Substitutions in a minibinder against a SLAP domain-containing protein from Bacillaceae

Target sequence: MTLLFEEKWDRTIAPRDRQMFQTIYEQNPIEKGRLKFVPVRAAFNHQGCVLASVCILNGTEDWLLQDRLLYYKEKDDVVAKERFTHDLIIPSMTAVPWTFIYHPNSFIQPPSLHNWDISL

Starting binder sequence: MSEELYEKAEKEAEKKAKEIAKKLGSKNIEAYISGIEEEDGKLVVSVVFDDKNPPILNSFELPIK

Predicted complex (target, then binder):
Amino acid sequence: MTLLFEEKWDRTIAPRDRQMFQTIYEQNPIEKGRLKFVPVRAAFNHQGCVLASVCILNGTEDWLLQDRLLYYKEKDDVVAKERFTHDLIIPSMTAVPWTFIYHPNSFIQPPSLHNWDISL
Amino acid sequence: MSEELYEKAEKEAEKKAKEIAKKLGSKNIEAYISGIEEEDGKLVVSVVFDDKNPPILNSFELPIK
Repeated sequence: MTLLFEEKWDRTIAPRDRQMFQTIYEQNPIEKGRLKFVPVRAAFNHQGCVLASVCILNGTEDWLLQDRLLYYKEKDDVVAKERFTHDLIIPSMTAVPWTFIYHPNSFIQPPSLHNWDISL
Repeated sequence: MSEELYEKAEKEAEKKAKEIAKKLGSKNIEAYISGIEEEDGKLVVSVVFDDKNPPILNSFELPIK
């Protein structure tokens, strides 16, 4: 098991945030056979997009973040869904911080940024 | 939180955005405050810095005064 920071994150992350992700990683054991997105923070940008930051916990085989439909939910409601392709491979038994951008044209209902998560 | 403290948080976030842009070789990075908490007599400001590939998290502290 490891916590891995993508190159841009690794170059820029503040010490407080690095410690926060280390704590999240320690408190959320990676479950073999499970892919999980631990919510960290969300914000709106100027365009009304949701910027959703998570810690991705990959208990599956190496996982390629390519052509993946991911659901942004609040409580039990699907609020947005969008298809993501990034230059990111998450090794098996590895945690990776990441931020997903959900654009307004993907909103099924207005986001509140409360009690949210991301799933397949 | 007071308007003065929020304005200080925004100015510091803009300063951080310029620093991150230099580190990444980006022209402009926008900053979006995603949370503000009080901790041990200081404000902890959490920010999402939008470089669009992907947005990056950072936090900083401000004294409360």

The site comprised target residues in helices (including K8, W9, R11, T12, R16, D17, M20 and F21), strands (including R41, A43, L51, S53, W98, T99 and I101) and loops (including E6, A14 and H86). The 65-residue binder met it with helix 1, three strands and a loop. All structures, and all gains, losses and ties in binding, were computed rather than measured. Each design was built on and compared with the incumbent, the best sequence up to that point.

1. S34T altered a serine in binder strand 1 that lay against target R41. Benchmarked against the starting sequence, the variant ranked higher for predicted binding and became the incumbent. Threonine touched target A43 as well as R41, while binder V48 reached target T99 and binder L57 reached target D17. The added methyl group probably improved packing, and β-branching generally suits a strand.

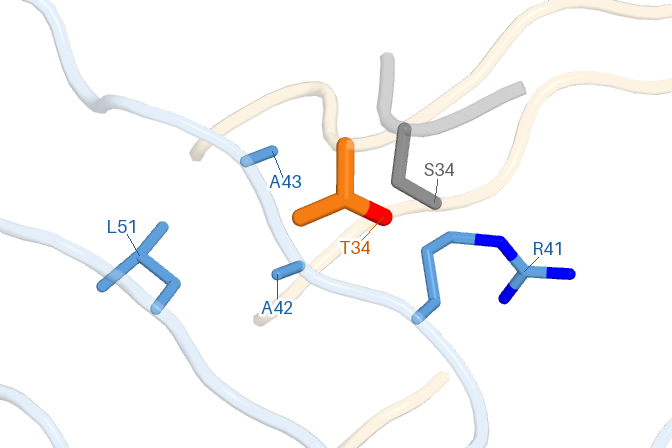
S34T is shown near target R41, A43 and L51, with the old side chain gray, the new one orange and target residues blue. The close-ups each come from a single predicted structure, whose polar contacts are dashed; the text follows the consensus of the predictions, so the two can differ.

2. D51W replaced an aspartate in binder strand 2 that formed a salt bridge with target K8. With this substitution applied, predicted binding went down, and the incumbent was kept. Tryptophan still rested against K8, but its neutral ring apparently did not make up for the lost charge pairing.

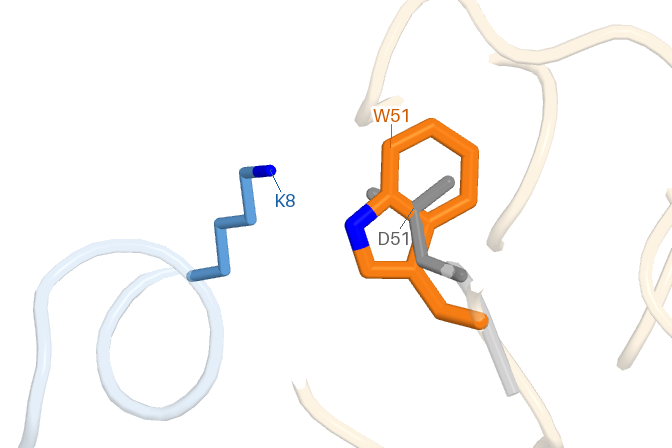
D51W is shown with target K8.

3. I20V/N53D/P55E changed three binder regions. I20 in helix 1 touched target T12, the loop residue N53 made a backbone hydrogen bond to target K8, and P55 in strand 3 made one to target W9 while contacting T99 and I101. For this binder, the combination was predicted to help binding, and it was carried forward. V20 still touched T12, D53 lay against target H86 and hydrogen-bonded to it, and E55 stayed on T99 and I101 with a backbone bond to T99. Binder P54 gained target W9 and lost E6. Unlike proline, glutamate has a backbone NH available for strand pairing, but no substitution could be credited individually.

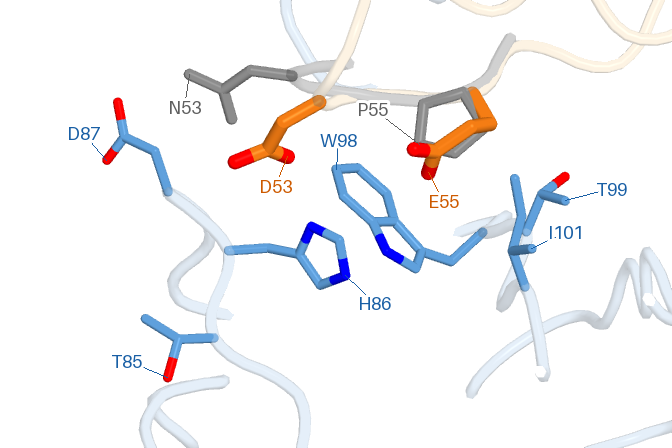
P55E and N53D are shown with target H86, W98, T99 and I101.

4. I56T replaced an isoleucine in binder strand 3 that contacted target K8 and W9. The computed outcome for target engagement was a large loss, and the design was set aside. Threonine retained only W9, and the salt bridge from binder D51 to K8 disappeared. Despite some new contacts elsewhere, a smaller, polar side chain seemed a poor match for the W9 ring and the aliphatic stem of K8.

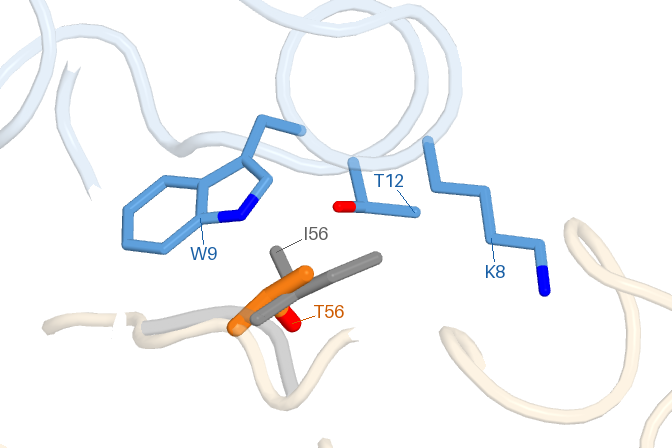
I56T is shown with target K8, W9 and T12.

5. D53V exchanged the binder loop aspartate that touched and hydrogen-bonded to target H86. Against the incumbent, the variant ranked far lower for predicted binding and was discarded. Valine remained against H86 without that bond and made a backbone bond to target K8. The loop may favor a small polar residue, since aspartate and asparagine adopt turn conformations more readily than valine.

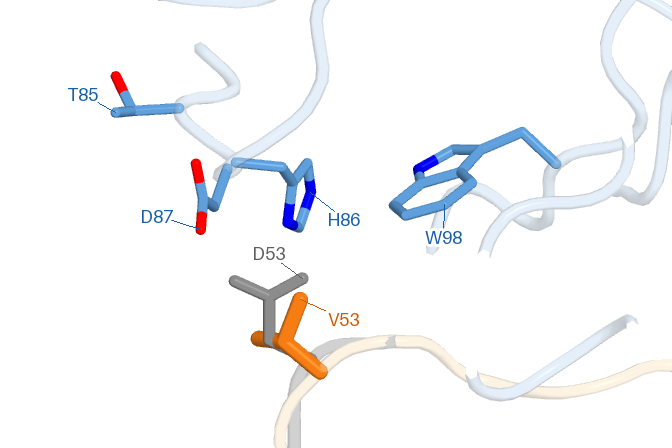
D53V is shown with target H86, D87 and W98.

6. S59T added a methyl group to a serine in binder strand 3 that hydrogen-bonded to target D17 through both backbone and side chain. Predicted binding fell sharply, so serine was retained. Threonine preserved these bonds and touched target R16, but binder L57 lost target M20. The methyl may have displaced the strand, although the contacts did not clearly explain so large a drop.

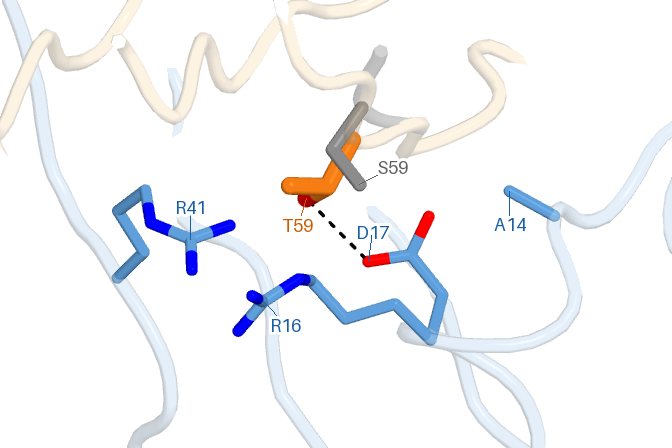
S59T is shown with target A14, R16 and D17.

7. E10H/L24Y/I33F introduced three rings into the binder. In helix 1, E10 had no steady target contact and L24 lay against target K8, R11 and T12, while I33 in strand 1 only grazed target F44. The combination was predicted to hinder binding severely and was not kept. Y24 retained R11 and hydrogen-bonded to T12 but lost K8, whereas H10 and F33 remained peripheral. Position 24 showed the clearest change, but effects of the other two on the binder's fold could not be excluded.

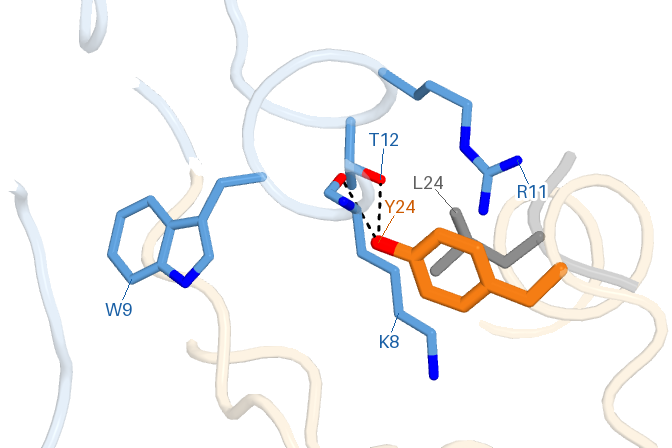
L24Y is shown with target K8, R11 and T12.

8. D51Y/D53Y/E55K replaced three binder carboxylates. D51 paired with target K8, D53 bonded to target H86, and E55 sat on target T99 and I101. The computed outcome was a large loss, leaving the incumbent in place. The variant could not be placed on the target with confidence, so no new contacts could be assigned. Removing the partner of K8 may have contributed, as in design 2, but the substitutions were not separated.

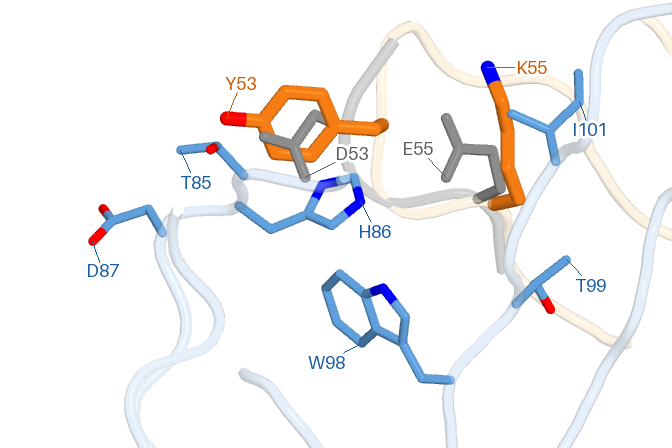
E55K and D53Y are shown with target H86, W98, T99 and I101.

9. L57W enlarged a leucine in binder strand 3 that was surrounded by target W9, D17, M20, F21 and R41. The variant ranked far below the incumbent for predicted binding and was dropped. Tryptophan kept those neighbors, reached target V40 and S53, and hydrogen-bonded to D17, while binder S46 lost target R41. The indole was probably too bulky for the pocket, its additional contacts reflecting crowding.

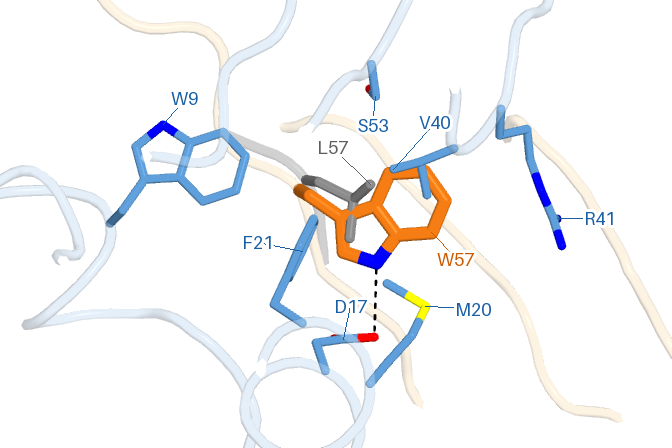
L57W is shown with target W9, D17, M20, F21, V40, R41 and S53.

10. V48M lengthened a valine in binder strand 2 that rested on target L51. With methionine there, predicted binding went down steeply, and valine was kept. M48 touched target L51 and T99, but binder Y32 lost its contact with that leucine. The longer, flexible chain may have disturbed neighboring packing while giving up valine's strand preference.

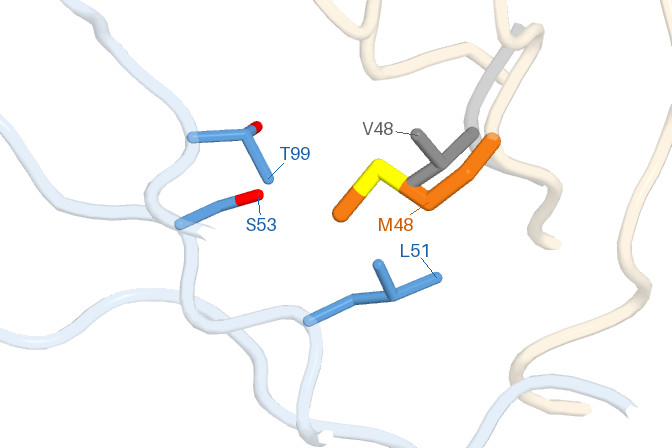
V48M is shown with target L51, S53 and T99.

11. D50L replaced an aspartate in binder strand 2 that made only marginal contact with target I101. For this binder, it was predicted to hinder binding greatly and was rejected. Leucine was no closer to forming a substantial contact with I101. The interface did not explain the loss, and the aspartate may instead have supported the adjacent binder loop.

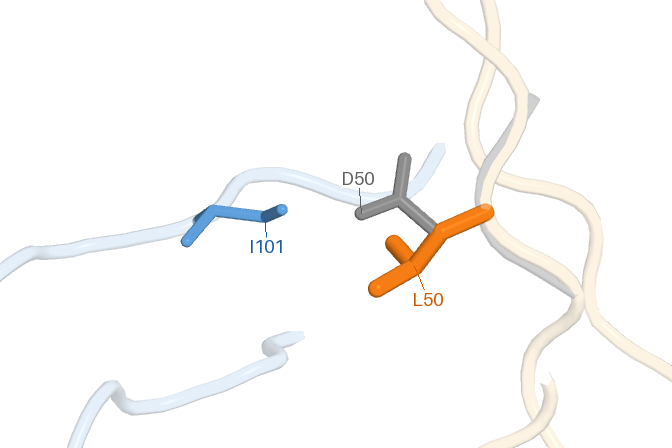
D50L is shown with target I101.

12. N58E changed an asparagine in binder strand 3 that hydrogen-bonded to the backbone of target T12. The outcome for modelled engagement was a loss, and the incumbent stood. Glutamate lay against target A14 without that bond, and binder L57 lost target M20. A likely reason was that a carboxylate, unlike an amide, cannot donate a hydrogen bond to a backbone carbonyl.

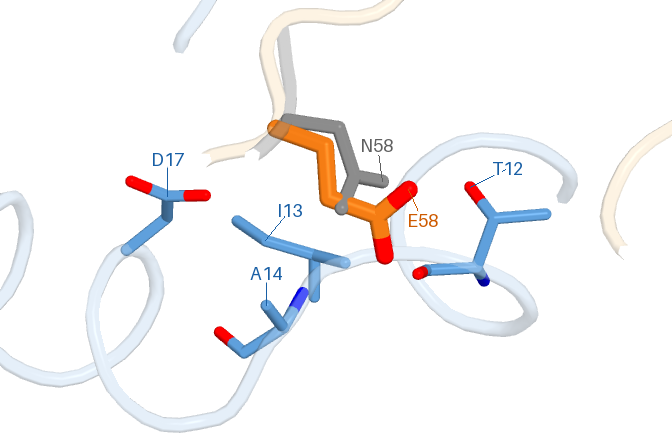
N58E is shown with target T12, A14 and D17.

13. N58I put a hydrophobic residue in place of the same binder asparagine, bonded to target T12. Benchmarked against the incumbent, it ranked lower for predicted binding and was not adopted. Isoleucine touched T12 without hydrogen bonding, and binder L57 lost target D17 and M20. Together with design 12, this suggested that the amide helped seat the strand.

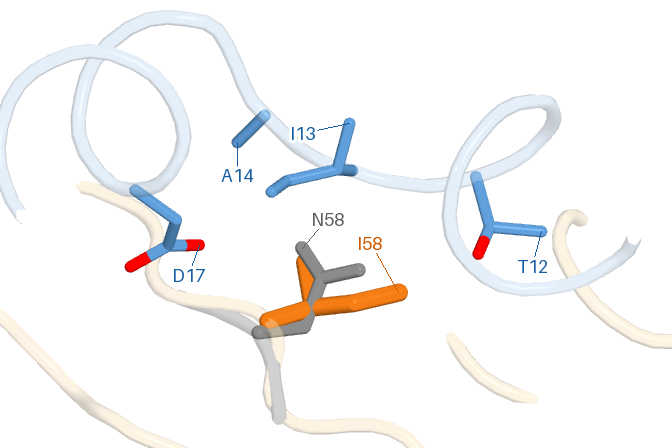
N58I is shown with target T12, I13 and A14.

14. I33L/I56M/L57M exchanged three hydrophobic binder residues. I33 grazed target F44, I56 contacted target K8 and W9, and L57 occupied the pocket around target M20 and F21. Predicted binding stayed about flat, and the incumbent was retained. L33 remained marginal, while both methionines kept the earlier contacts, M56 adding target T12 and M57 adding target S53. Nonpolar chains of similar size appeared to be tolerated, although opposing effects could have cancelled.

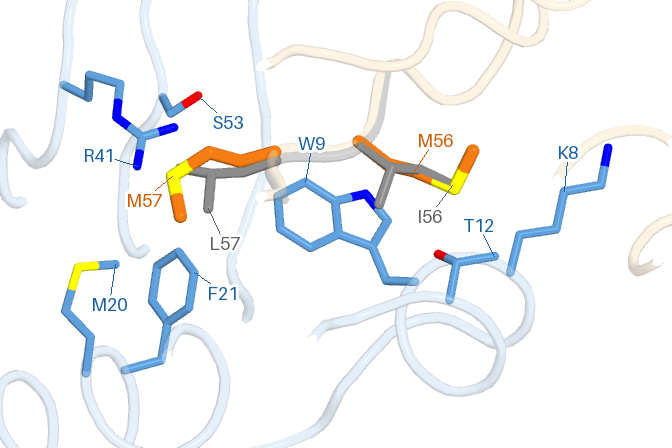
L57M and I56M are shown with target K8, W9, T12, M20, F21 and S53.

15. T34Q/I56W/N58L altered binder T34, then touching target A43, along with I56 on target K8 and W9 and N58 at the target T12 backbone. The set was predicted to hinder binding strongly and was discarded. Q34 formed hydrogen bonds with target R41, L51 and S53, and W56 bonded to T12, but L58 merely touched T12. Binder E55 lost its backbone bond to target T99, and binder L57 lost target D17 and M20. The new bonds seemingly failed to offset a poorly seated strand 3, though no single substitution could be blamed.

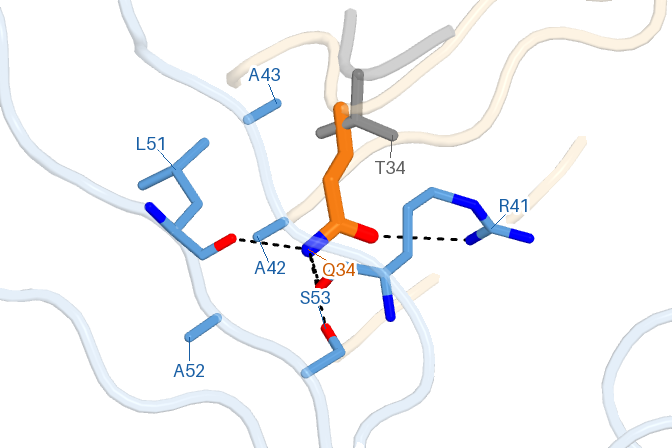
T34Q is shown with target R41, A43, L51 and S53.

16. L57E replaced the binder leucine lying among target W9, D17, M20, F21 and R41. The computed outcome was a loss, so leucine stayed. Glutamate kept W9 and F21, formed a salt bridge with R41 and hydrogen-bonded to target S53, but it lost M20 and sat near the like-charged D17. Repulsion and the cost of burying a charge probably outweighed the new pairing.

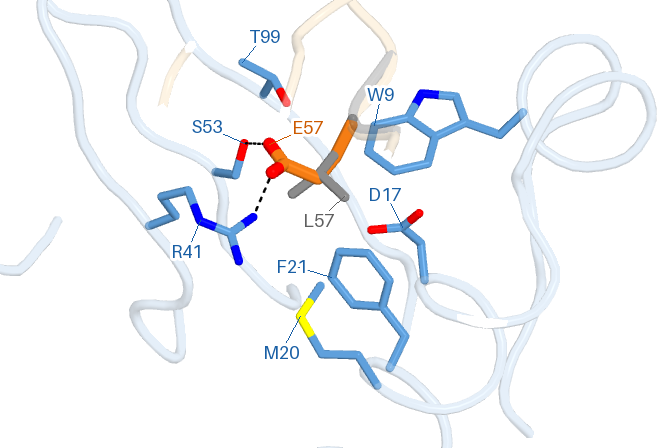
L57E is shown with target W9, D17, F21, R41 and S53.

17. P54I replaced a proline at the start of binder strand 3 that contacted target K8, W9 and W98. The variant ranked higher for predicted binding and became the incumbent. Isoleucine retained these contacts and reached target E6. Binder K23 gained a backbone bond to target R11, and binder D53 traded its side-chain contacts with target H86 for a backbone bond. A larger, strand-favoring hydrophobe likely fitted better against the tryptophans.

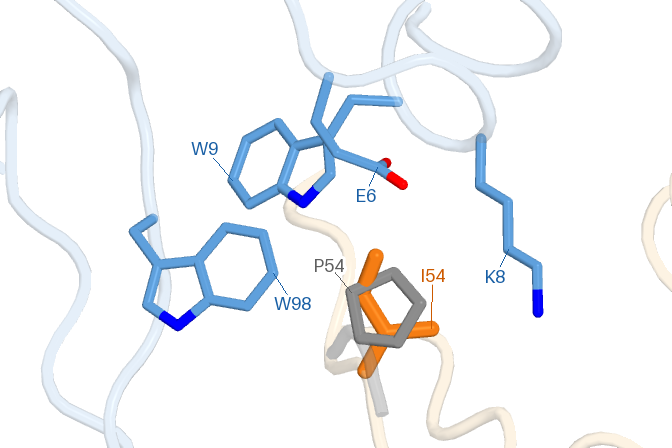
P54I is shown with target E6, K8, W9 and W98.

18. E61L removed a glutamate in binder strand 3 that formed a salt bridge with target R16. Predicted binding was essentially unchanged, and glutamate was kept. Leucine hardly reached R16, and binder L24 lost target R11. This salt bridge apparently contributed little, perhaps because binder E39 also paired with R16.

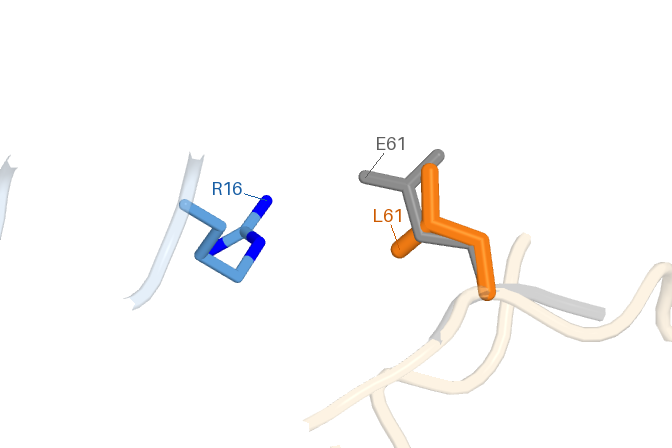
E61L is shown with target R16.

The best sequence overall was design 17, carrying I20V/S34T/N53D/P54I/P55E. Its predicted binding was far better than that of the starting binder, and its interface was modelled with confidence.

Final binder sequence: MSEELYEKAEKEAEKKAKEVAKKLGSKNIEAYITGIEEEDGKLVVSVVFDDKDIEILNSFELPIK

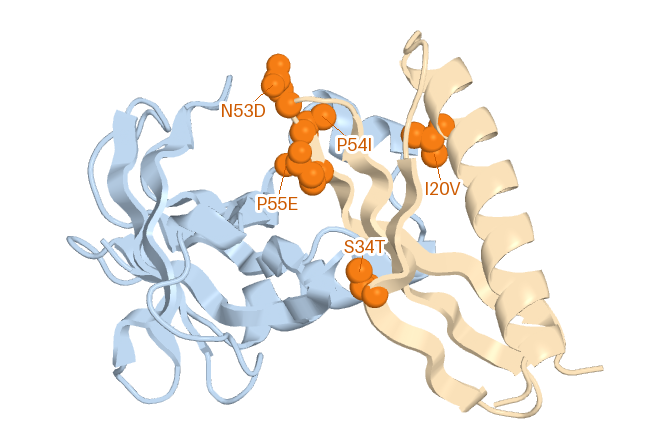
The final complex is shown with the target pale blue, the binder pale orange and side chains that differ from the start as orange spheres.

The predictions favored an interface carried mainly by binder strand 3. They preferred medium-sized hydrophobic residues at binder positions 54, 56 and 57: isoleucine against target W9 and W98, isoleucine against target K8 and W9, and leucine in the pocket around target M20 and F21. Methionines at 56 and 57 were tolerated in combination. Next along the strand, they favored an asparagine at 58 to bond to the target backbone near T12 and a serine at 59 to meet target D17. Glutamate at 55, with its backbone bond to target T99, was favored only as part of a group.

Elsewhere in the binder, the predictions favored compact β-branched residues at 34 and 48, facing target A43 and L51, and aspartates at 50, 51 and 53, with D51 pairing with target K8. The charge at 61 appeared dispensable. They disfavored threonine at 56 or 59, tryptophan or glutamate at 57, loss of the amide at 58, methionine at 48, and hydrophobic replacements for the three aspartates. Additional contacts were repeatedly accompanied by weaker predicted binding, so side-chain fit appeared to matter more than their number.